A phenylalanine in a surface loop is the landmark of this site on a thioredoxin family protein from Clostridium, against which a series of nanobody variants was ranked. All structures and binding outcomes described here were computed, and none was measured experimentally.

Target sequence: MIKVSVIESIKNLIQDNKLVLLYIYSRQCSVCHALLPKIKFLLKKYPEIKLKVISIDDCTEVAGEFSIFTVPTVMLYINGKEYIRRARFISIEELDKSIERYYKIMFG

Starting nanobody: EVQLVESGGGLVQPGRSLTLSCAASGFSISINDMGWYRQAPGKQRELVAAISGGSTLYADSVKGRFTISRDNAKNSIYLQMNSLRPEDTALYYCAARLLSGGGTYWGQGTQVTVSS

The two are predicted to dock like this:
Amino acid sequence: MIKVSVIESIKNLIQDNKLVLLYIYSRQCSVCHALLPKIKFLLKKYPEIKLKVISIDDCTEVAGEFSIFTVPTVMLYINGKEYIRRARFISIEELDKSIERYYKIMFG
Amino acid sequence: EVQLVESGGGLVQPGRSLTLSCAASGFSISINDMGWYRQAPGKQRELVAAISGGSTLYADSVKGRFTISRDNAKNSIYLQMNSLRPEDTALYYCAARLLSGGGTYWGQGTQVTVSS
Repeated sequence: MIKVSVIESIKNLIQDNKLVLLYIYSRQCSVCHALLPKIKFLLKKYPEIKLKVISIDDCTEVAGEFSIFTVPTVMLYINGKEYIRRARFISIEELDKSIERYYKIMFG
Repeated sequence: EVQLVESGGGLVQPGRSLTLSCAASGFSISINDMGWYRQAPGKQRELVAAISGGSTLYADSVKGRFTISRDNAKNSIYLQMNSLRPEDTALYYCAARLLSGGGTYWGQGTQVTVSS
């Protein structure tokens, strides 16, 4: 019996889409819960970015595969490669500036 | 040269304790992300505990039993493992992610076996 793992599913998402933003959190992280709505609002400016929200509590292998040492962690993948990684204390303003630069290069 | 050397593994009975140590060289642990991961036979490597800028992160399966700590003067991190269970049997790796980049660095691992 062959079953697509959670890790394989995430890797497929990253490979199959031009822009993927991974948001890694844990259930006991209050900062993570407060930040996620702000990330979702920010991404309304960037309709081509696919958001994937992942709890390390549900899949600790994600932390191993993507080298997660703290939460929240945000990573932007462009054409299958990691270009942005921000962790712990994440400024929405700084994240927006970084995303906007890559997004304009790709979509004008 | 970045090196991570784990020690302290061994065979212990369920319910007992072990302390793992990881000595780092070639970089300062004080400003970098450090952690413990483990891999049991036939399973993928998973997070156990990590420490980043004063914050700690634990897998649910070890919360309340394991404690990560660091000693900047000895350039080392530790994992205190209490109330060990057979399910904790794995190869335990020390890992680091440096501000300077280059991805993630891994030690060679130290075996912990919990068996009666």

Residues are numbered sequentially along each chain, not by an antibody scheme. In the starting model, that phenylalanine, target Phe69, was surrounded by binder Asp33, Tyr37, Ala50, Ala95, Arg97 and Thr104. The binder's framework met the helical target residues Thr60, Glu61, Ala63 and Gly64, while its CDR2 reached target Ile56, Thr70 and Arg88.

## Trial 1: G101I

Binder Gly101, a CDR3 residue with no consistent target contact, became isoleucine. Computed binding went up, and the change was kept. Ile101 also formed no lasting contact, although binder Tyr37 now rested against target Ala63. The benefit may have been indirect, through the shape of the loop.

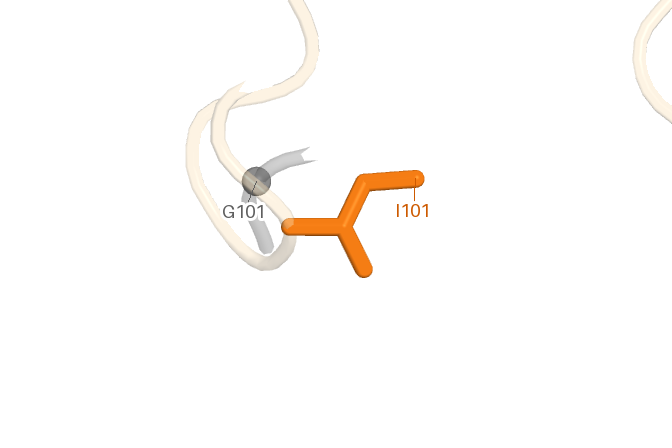
G101I, with the old side chain gray and the new one orange; target residues, blue in close-ups, are too distant to appear here. The close-ups each come from a single predicted structure, whose polar contacts are dashed; only those that persist from model to model count as bonds in the text.

## Trial 2: A95M

Methionine replaced binder Ala95, which lay against target Phe69 at the base of CDR3. Relative to the best design so far, computed binding went down sharply. The complex could not be modelled reliably, possibly because the longer side chain took up space needed by the ring.

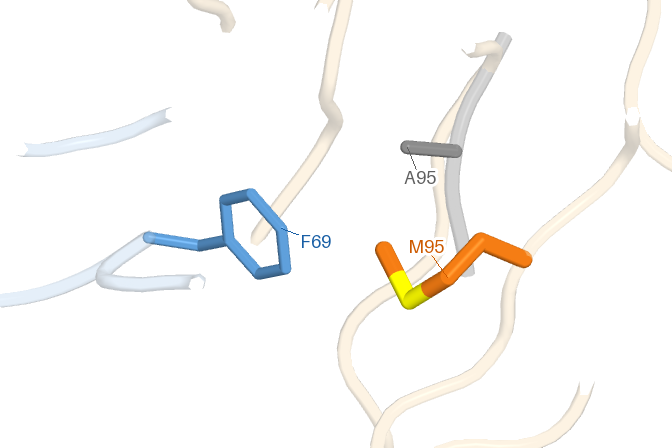
A95M beside target Phe69.

## Trial 3: R97T

Binder Arg97 in CDR3 formed a salt bridge with target Glu82 and touched target Phe69 and Arg85, despite sharing the latter's charge. With threonine in its place, computed binding went far down. No dependable binding arrangement emerged, and a short, branched residue probably could not span the same surface.

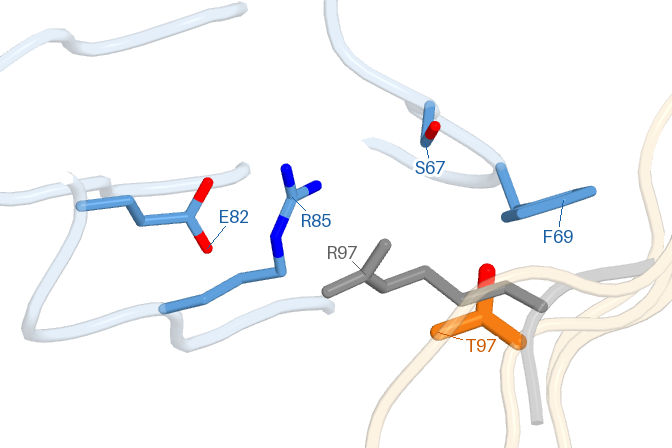
R97T with target Ser67, Phe69, Glu82 and Arg85.

## Trial 4: G53D

Binder Gly53 in CDR2, which only grazed target Arg88, was changed to aspartate. Computed binding went down steeply. Asp53 made a backbone hydrogen bond to Arg88, but binder Ser52 lost its packing against target Thr70. The turn may need glycine's flexibility more than it benefits from an acid near the arginine.

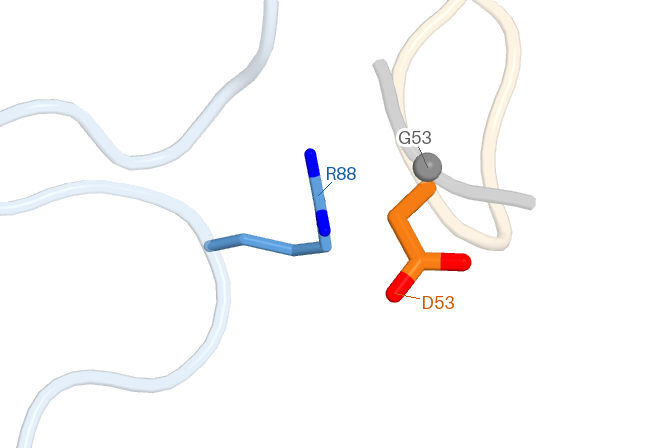
G53D beside target Arg88.

## Trial 5: L57R

Arginine was substituted for binder Leu57, a CDR2 residue nestled against target Thr70 and Val71. Computed binding went down by a wide margin, and the binder's placement became uncertain. A long, charged side chain was probably a poor match for this largely nonpolar contact.

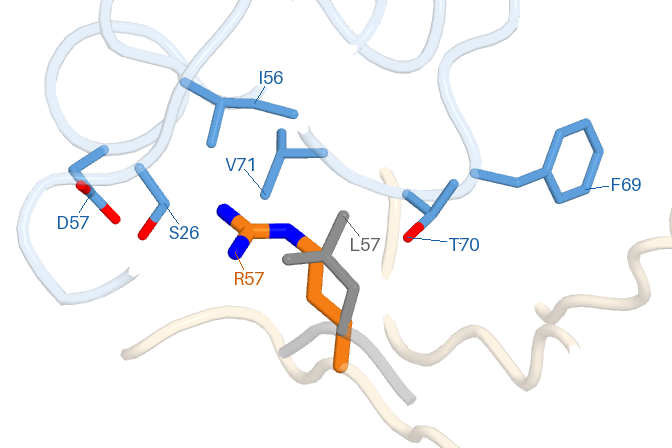
L57R with target Ser26, Ile56, Asp57, Phe69, Thr70 and Val71.

## Trial 6: L57S

The same binder leucine, in contact with target Thr70 and Val71, was next replaced by serine. Here too computed binding went far down, with no reliable model of the complex. Since both a large and a small polar residue fared badly, leucine's hydrophobic packing was likely what mattered.

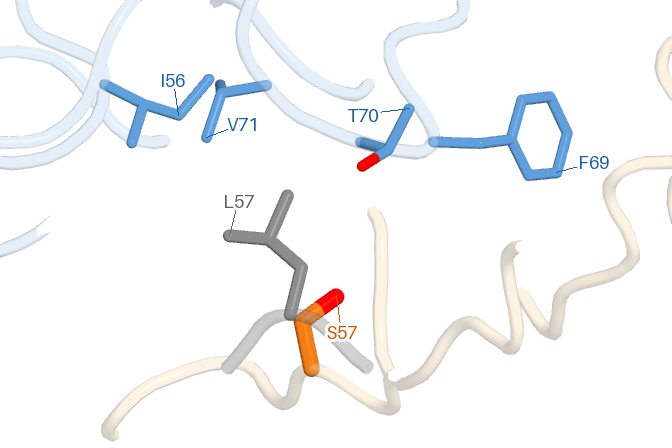
L57S with target Ile56, Phe69, Thr70 and Val71.

## Trial 7: R97W

Tryptophan replaced binder Arg97, which lay along target Phe69 and Arg85 and paired with Glu82. The change sent computed binding sharply down and left the binding geometry unresolved. Bulk alone appeared insufficient, perhaps because a rigid ring cannot follow the path of arginine's flexible chain.

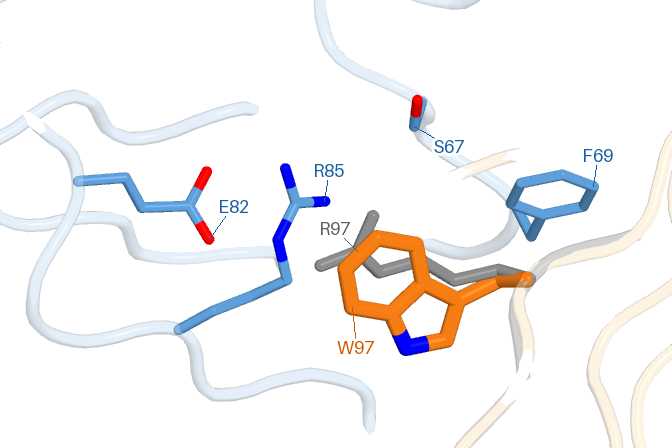
R97W laid onto the earlier design's pose, with target Ser67, Phe69, Glu82 and Arg85.

## Trial 8: T56L

Binder Thr56 in CDR2 had no persistent contact with the target and was changed to leucine. Computed binding went up, making this variant, which also carried G101I, the best design so far. Leu56 did not engage the target either. Binder Leu57 lost its contact with target Val71, and binder Lys63 its hydrogen bond to target Gln28, so the contacts did not explain the gain.

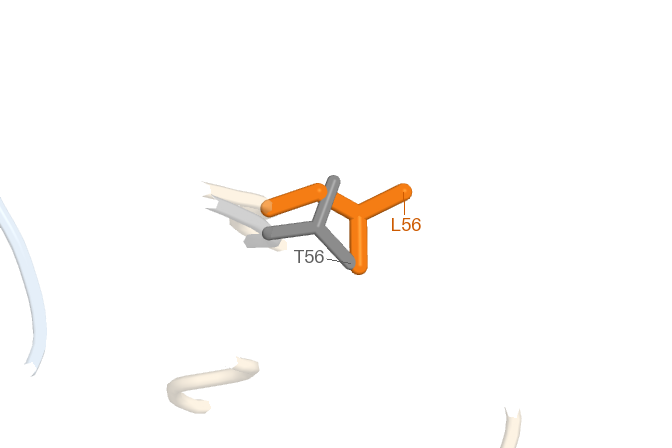
T56L, with no target residue near enough to be drawn.

## Trial 9: R97N

In the best design so far, binder Arg97 still touched target Phe69 and Arg85 but no longer paired with Glu82. When it became asparagine, computed binding went down heavily. Asn97 reached Phe69 but not Arg85, suggesting that arginine's length was valuable even without the salt bridge.

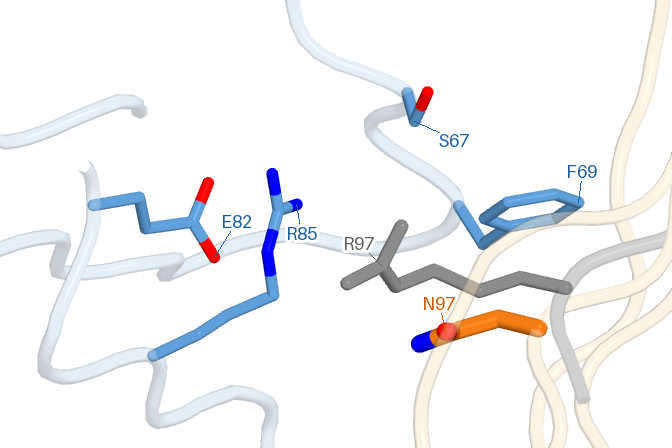
R97N with target Ser67, Phe69, Glu82 and Arg85.

## Trial 10: G35M

Binder Gly35 in CDR1, in marginal contact with target Phe69, became methionine. Computed binding went far down, and no trustworthy complex was predicted. The absence of a side chain here probably leaves room for the target's ring.

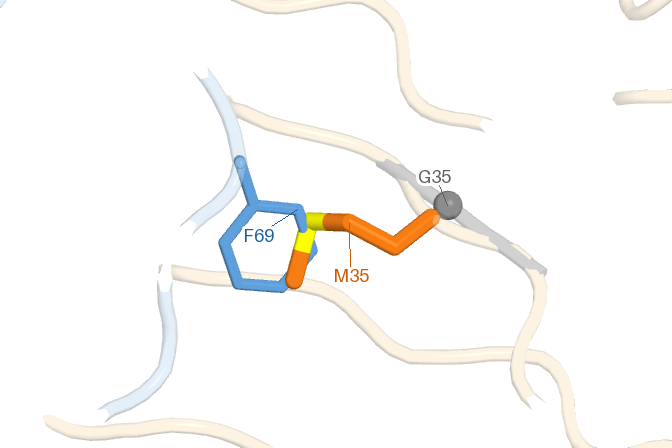
G35M laid onto the earlier design's pose, beside target Phe69.

## Trial 11: A95F

Phenylalanine was introduced at binder Ala95, whose methyl group touched target Phe69. Computed binding went down markedly. The binder could not be placed with confidence, and, as with methionine, crowding seemed the likely cause.

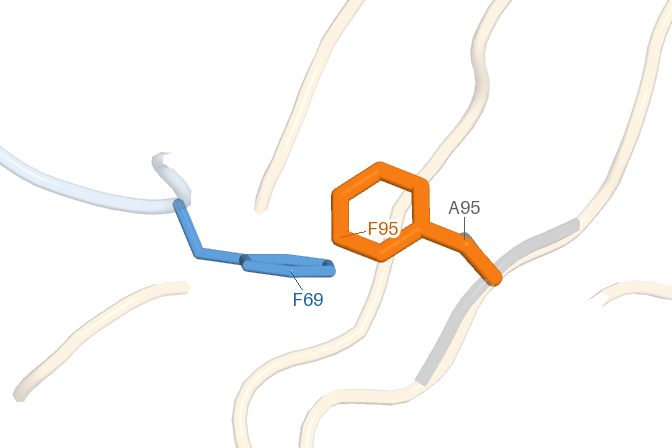
A95F laid onto the earlier design's pose, beside target Phe69.

## Trial 12: T104H

Binder Thr104 in CDR3 hydrogen-bonded to target Ser67 and sat against both Ser67 and Phe69. Changing it to histidine brought computed binding far down. His104 retained those contacts, but binder Arg97 no longer packed against target Arg85. The larger side chain may have displaced the neighbouring arginine.

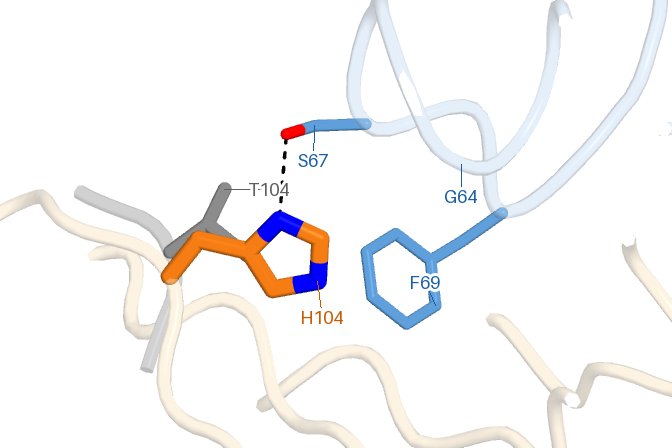
T104H with target Gly64, Ser67 and Phe69.

## Trial 13: G103K

Lysine replaced binder Gly103, a CDR3 residue without a stable target contact. Computed binding went up, and the change was carried forward with G101I and T56L. Lys103 found no regular partner on the target. Binder Lys63 regained its hydrogen bond to target Gln28, while binder Ser52 lost a hydrogen bond to target Arg88 but kept its backbone bond. The effect was presumably indirect.

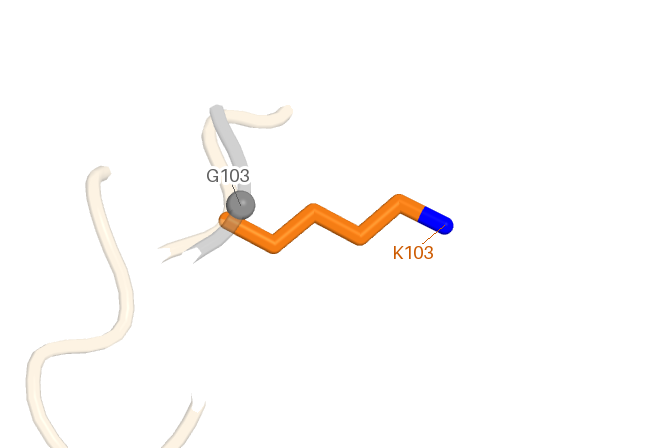
G103K, with no target residue within drawing range.

## Trial 14: S52Y

Binder Ser52 in CDR2, which touched target Thr70 and made a backbone hydrogen bond to target Arg88, became tyrosine. Computed binding went down steeply, with no credible arrangement of the two proteins. The ring was probably too large for this close approach to the target loop.

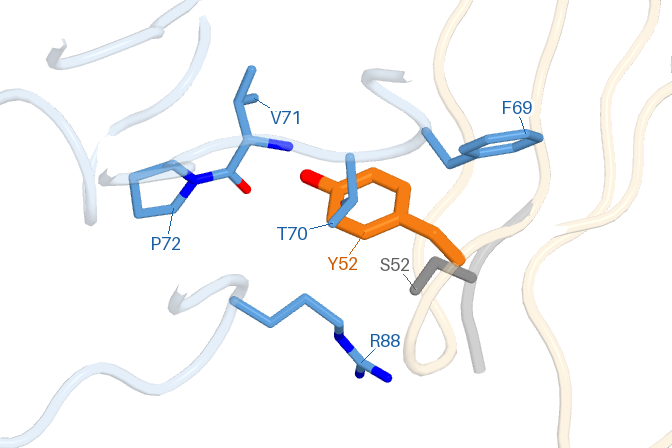
S52Y laid onto the earlier design's pose, with target Phe69, Thr70, Val71, Pro72 and Arg88.

## Trial 15: R97T

Threonine was tried again at binder Arg97, which contacted target Phe69 and Arg85, now with T56L and G103K present. Once more computed binding went far down and the complex was poorly defined. The intervening changes apparently did not make up for the lost reach.

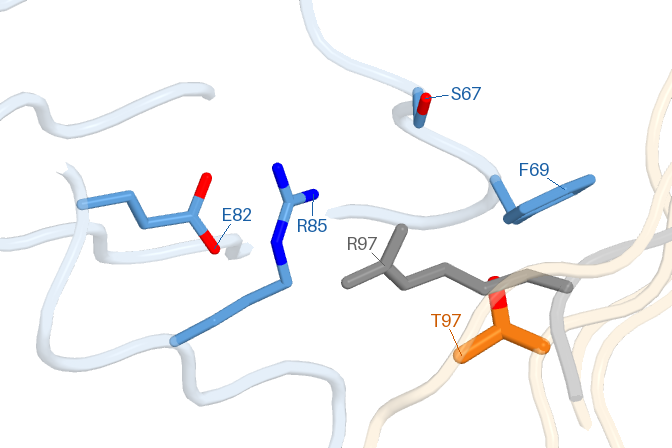
R97T near target Ser67, Phe69, Glu82 and Arg85.

## Trial 16: G54K

Binder Gly54 in CDR2, which brushed target Arg88, was changed to lysine. Computed binding held about level, and the change was not kept. Lys54 likewise only skimmed Arg88, suggesting that its side chain had room at the interface edge. Binder Gln44 gained a contact with target Ile7, and binder Ser52 a hydrogen bond to Arg88, without net benefit.

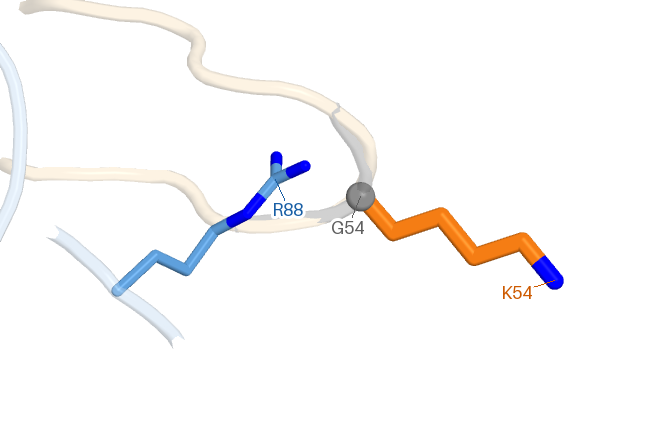
G54K beside target Arg88.

## Trial 17: R97G

Glycine replaced binder Arg97, removing the side chain that lay against target Phe69 and Arg85. Computed binding went down greatly. Gly97 scarcely reached Phe69, and the hydrogen bonds from binder Ser52, Lys63 and Thr104 to target Arg88, Gln28 and Ser67, respectively, disappeared. The arginine may therefore help to seat the wider interface.

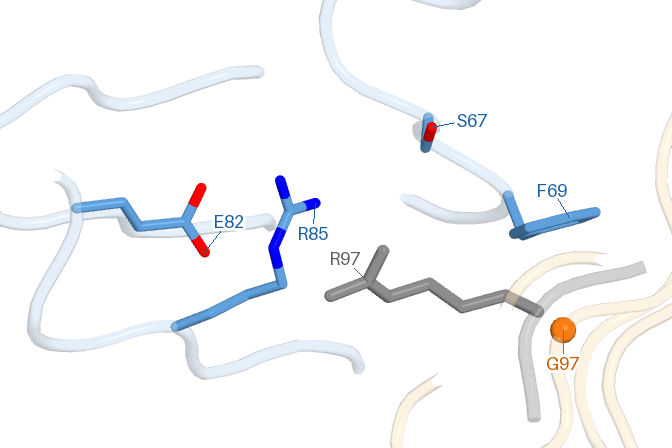
R97G with target Ser67, Phe69, Glu82 and Arg85.

## Trial 18: S52G

Binder Ser52, resting on target Thr70 and bonded through the backbone to target Arg88, became glycine. Computed binding went down, though less than with tyrosine. Gly52 kept the backbone bond but lost the Thr70 contact. Binder Asp33 gained a salt bridge with Arg88, and binder Ser55 gained hydrogen bonds to Thr70 and Arg88, yet these seemingly did not replace serine's close fit.

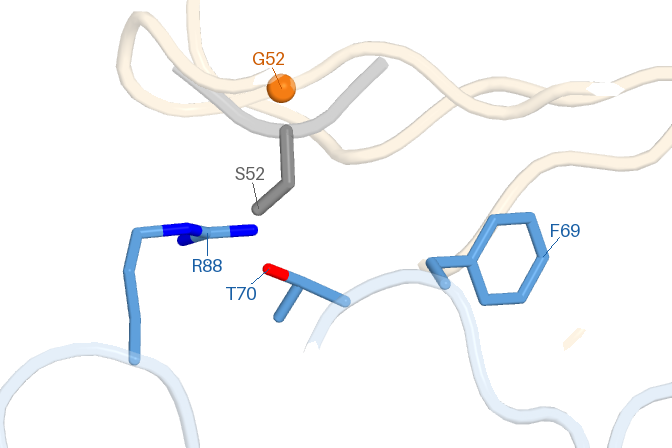
S52G with target Phe69, Thr70 and Arg88.

## Trial 19: A95G

Binder Ala95, adjoining target Phe69, was changed to glycine. Computed binding was essentially unchanged, and alanine was retained. Gly95 made only faint contact with the ring. Together with the methionine and phenylalanine results, this suggested that leaving space mattered more than the methyl contact.

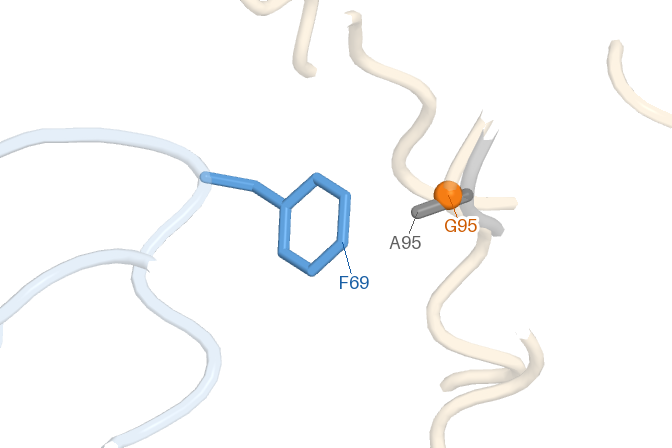
A95G beside target Phe69.

## The best design and what the target wants

The best design overall carried T56L, G101I and G103K, and its computed binding was far above that of the start, with a confidently predicted interface.

Final nanobody: EVQLVESGGGLVQPGRSLTLSCAASGFSISINDMGWYRQAPGKQRELVAAISGGSLLYADSVKGRFTISRDNAKNSIYLQMNSLRPEDTALYYCAARLLSIGKTYWGQGTQVTVSS

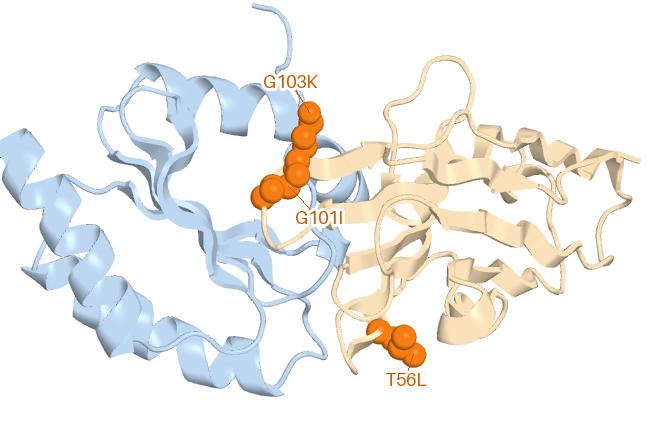
The final complex, with the target pale blue, the binder pale orange and the side chains that differ from the start as orange spheres.

The predictions favor a binder that encloses target Phe69 without crowding it. Binder Asp33, Tyr37, Ala50, Ala95, Arg97 and Thr104 lined this pocket. Among the residues tried, the preferences were glycine at binder position 35, alanine or glycine at 95, the long, flexible arginine at 97 to reach target Arg85, and the compact threonine at 104 beside target Ser67. In CDR2, the predictions favor a small serine at 52 against target Thr70, glycine at 53, and a hydrophobic leucine at 57 against target Thr70 and Val71.

Binder framework residues Tyr37, Gln44, Glu46 and Leu47 covered the target helix from Thr60 to Gly64, with Tyr37 also hydrogen-bonding to the backbone of target Ile68. These positions, like binder 33 and 50, were not varied.

The predicted gains came from binder positions 56, 101 and 103, outside the direct contacts, for reasons that remained uncertain. The predictions thus favor varying such peripheral positions while avoiding bulk at 35, 52, 95 and 104, aspartate at 53, polar residues at 57, and shorter or aromatic replacements for Arg97.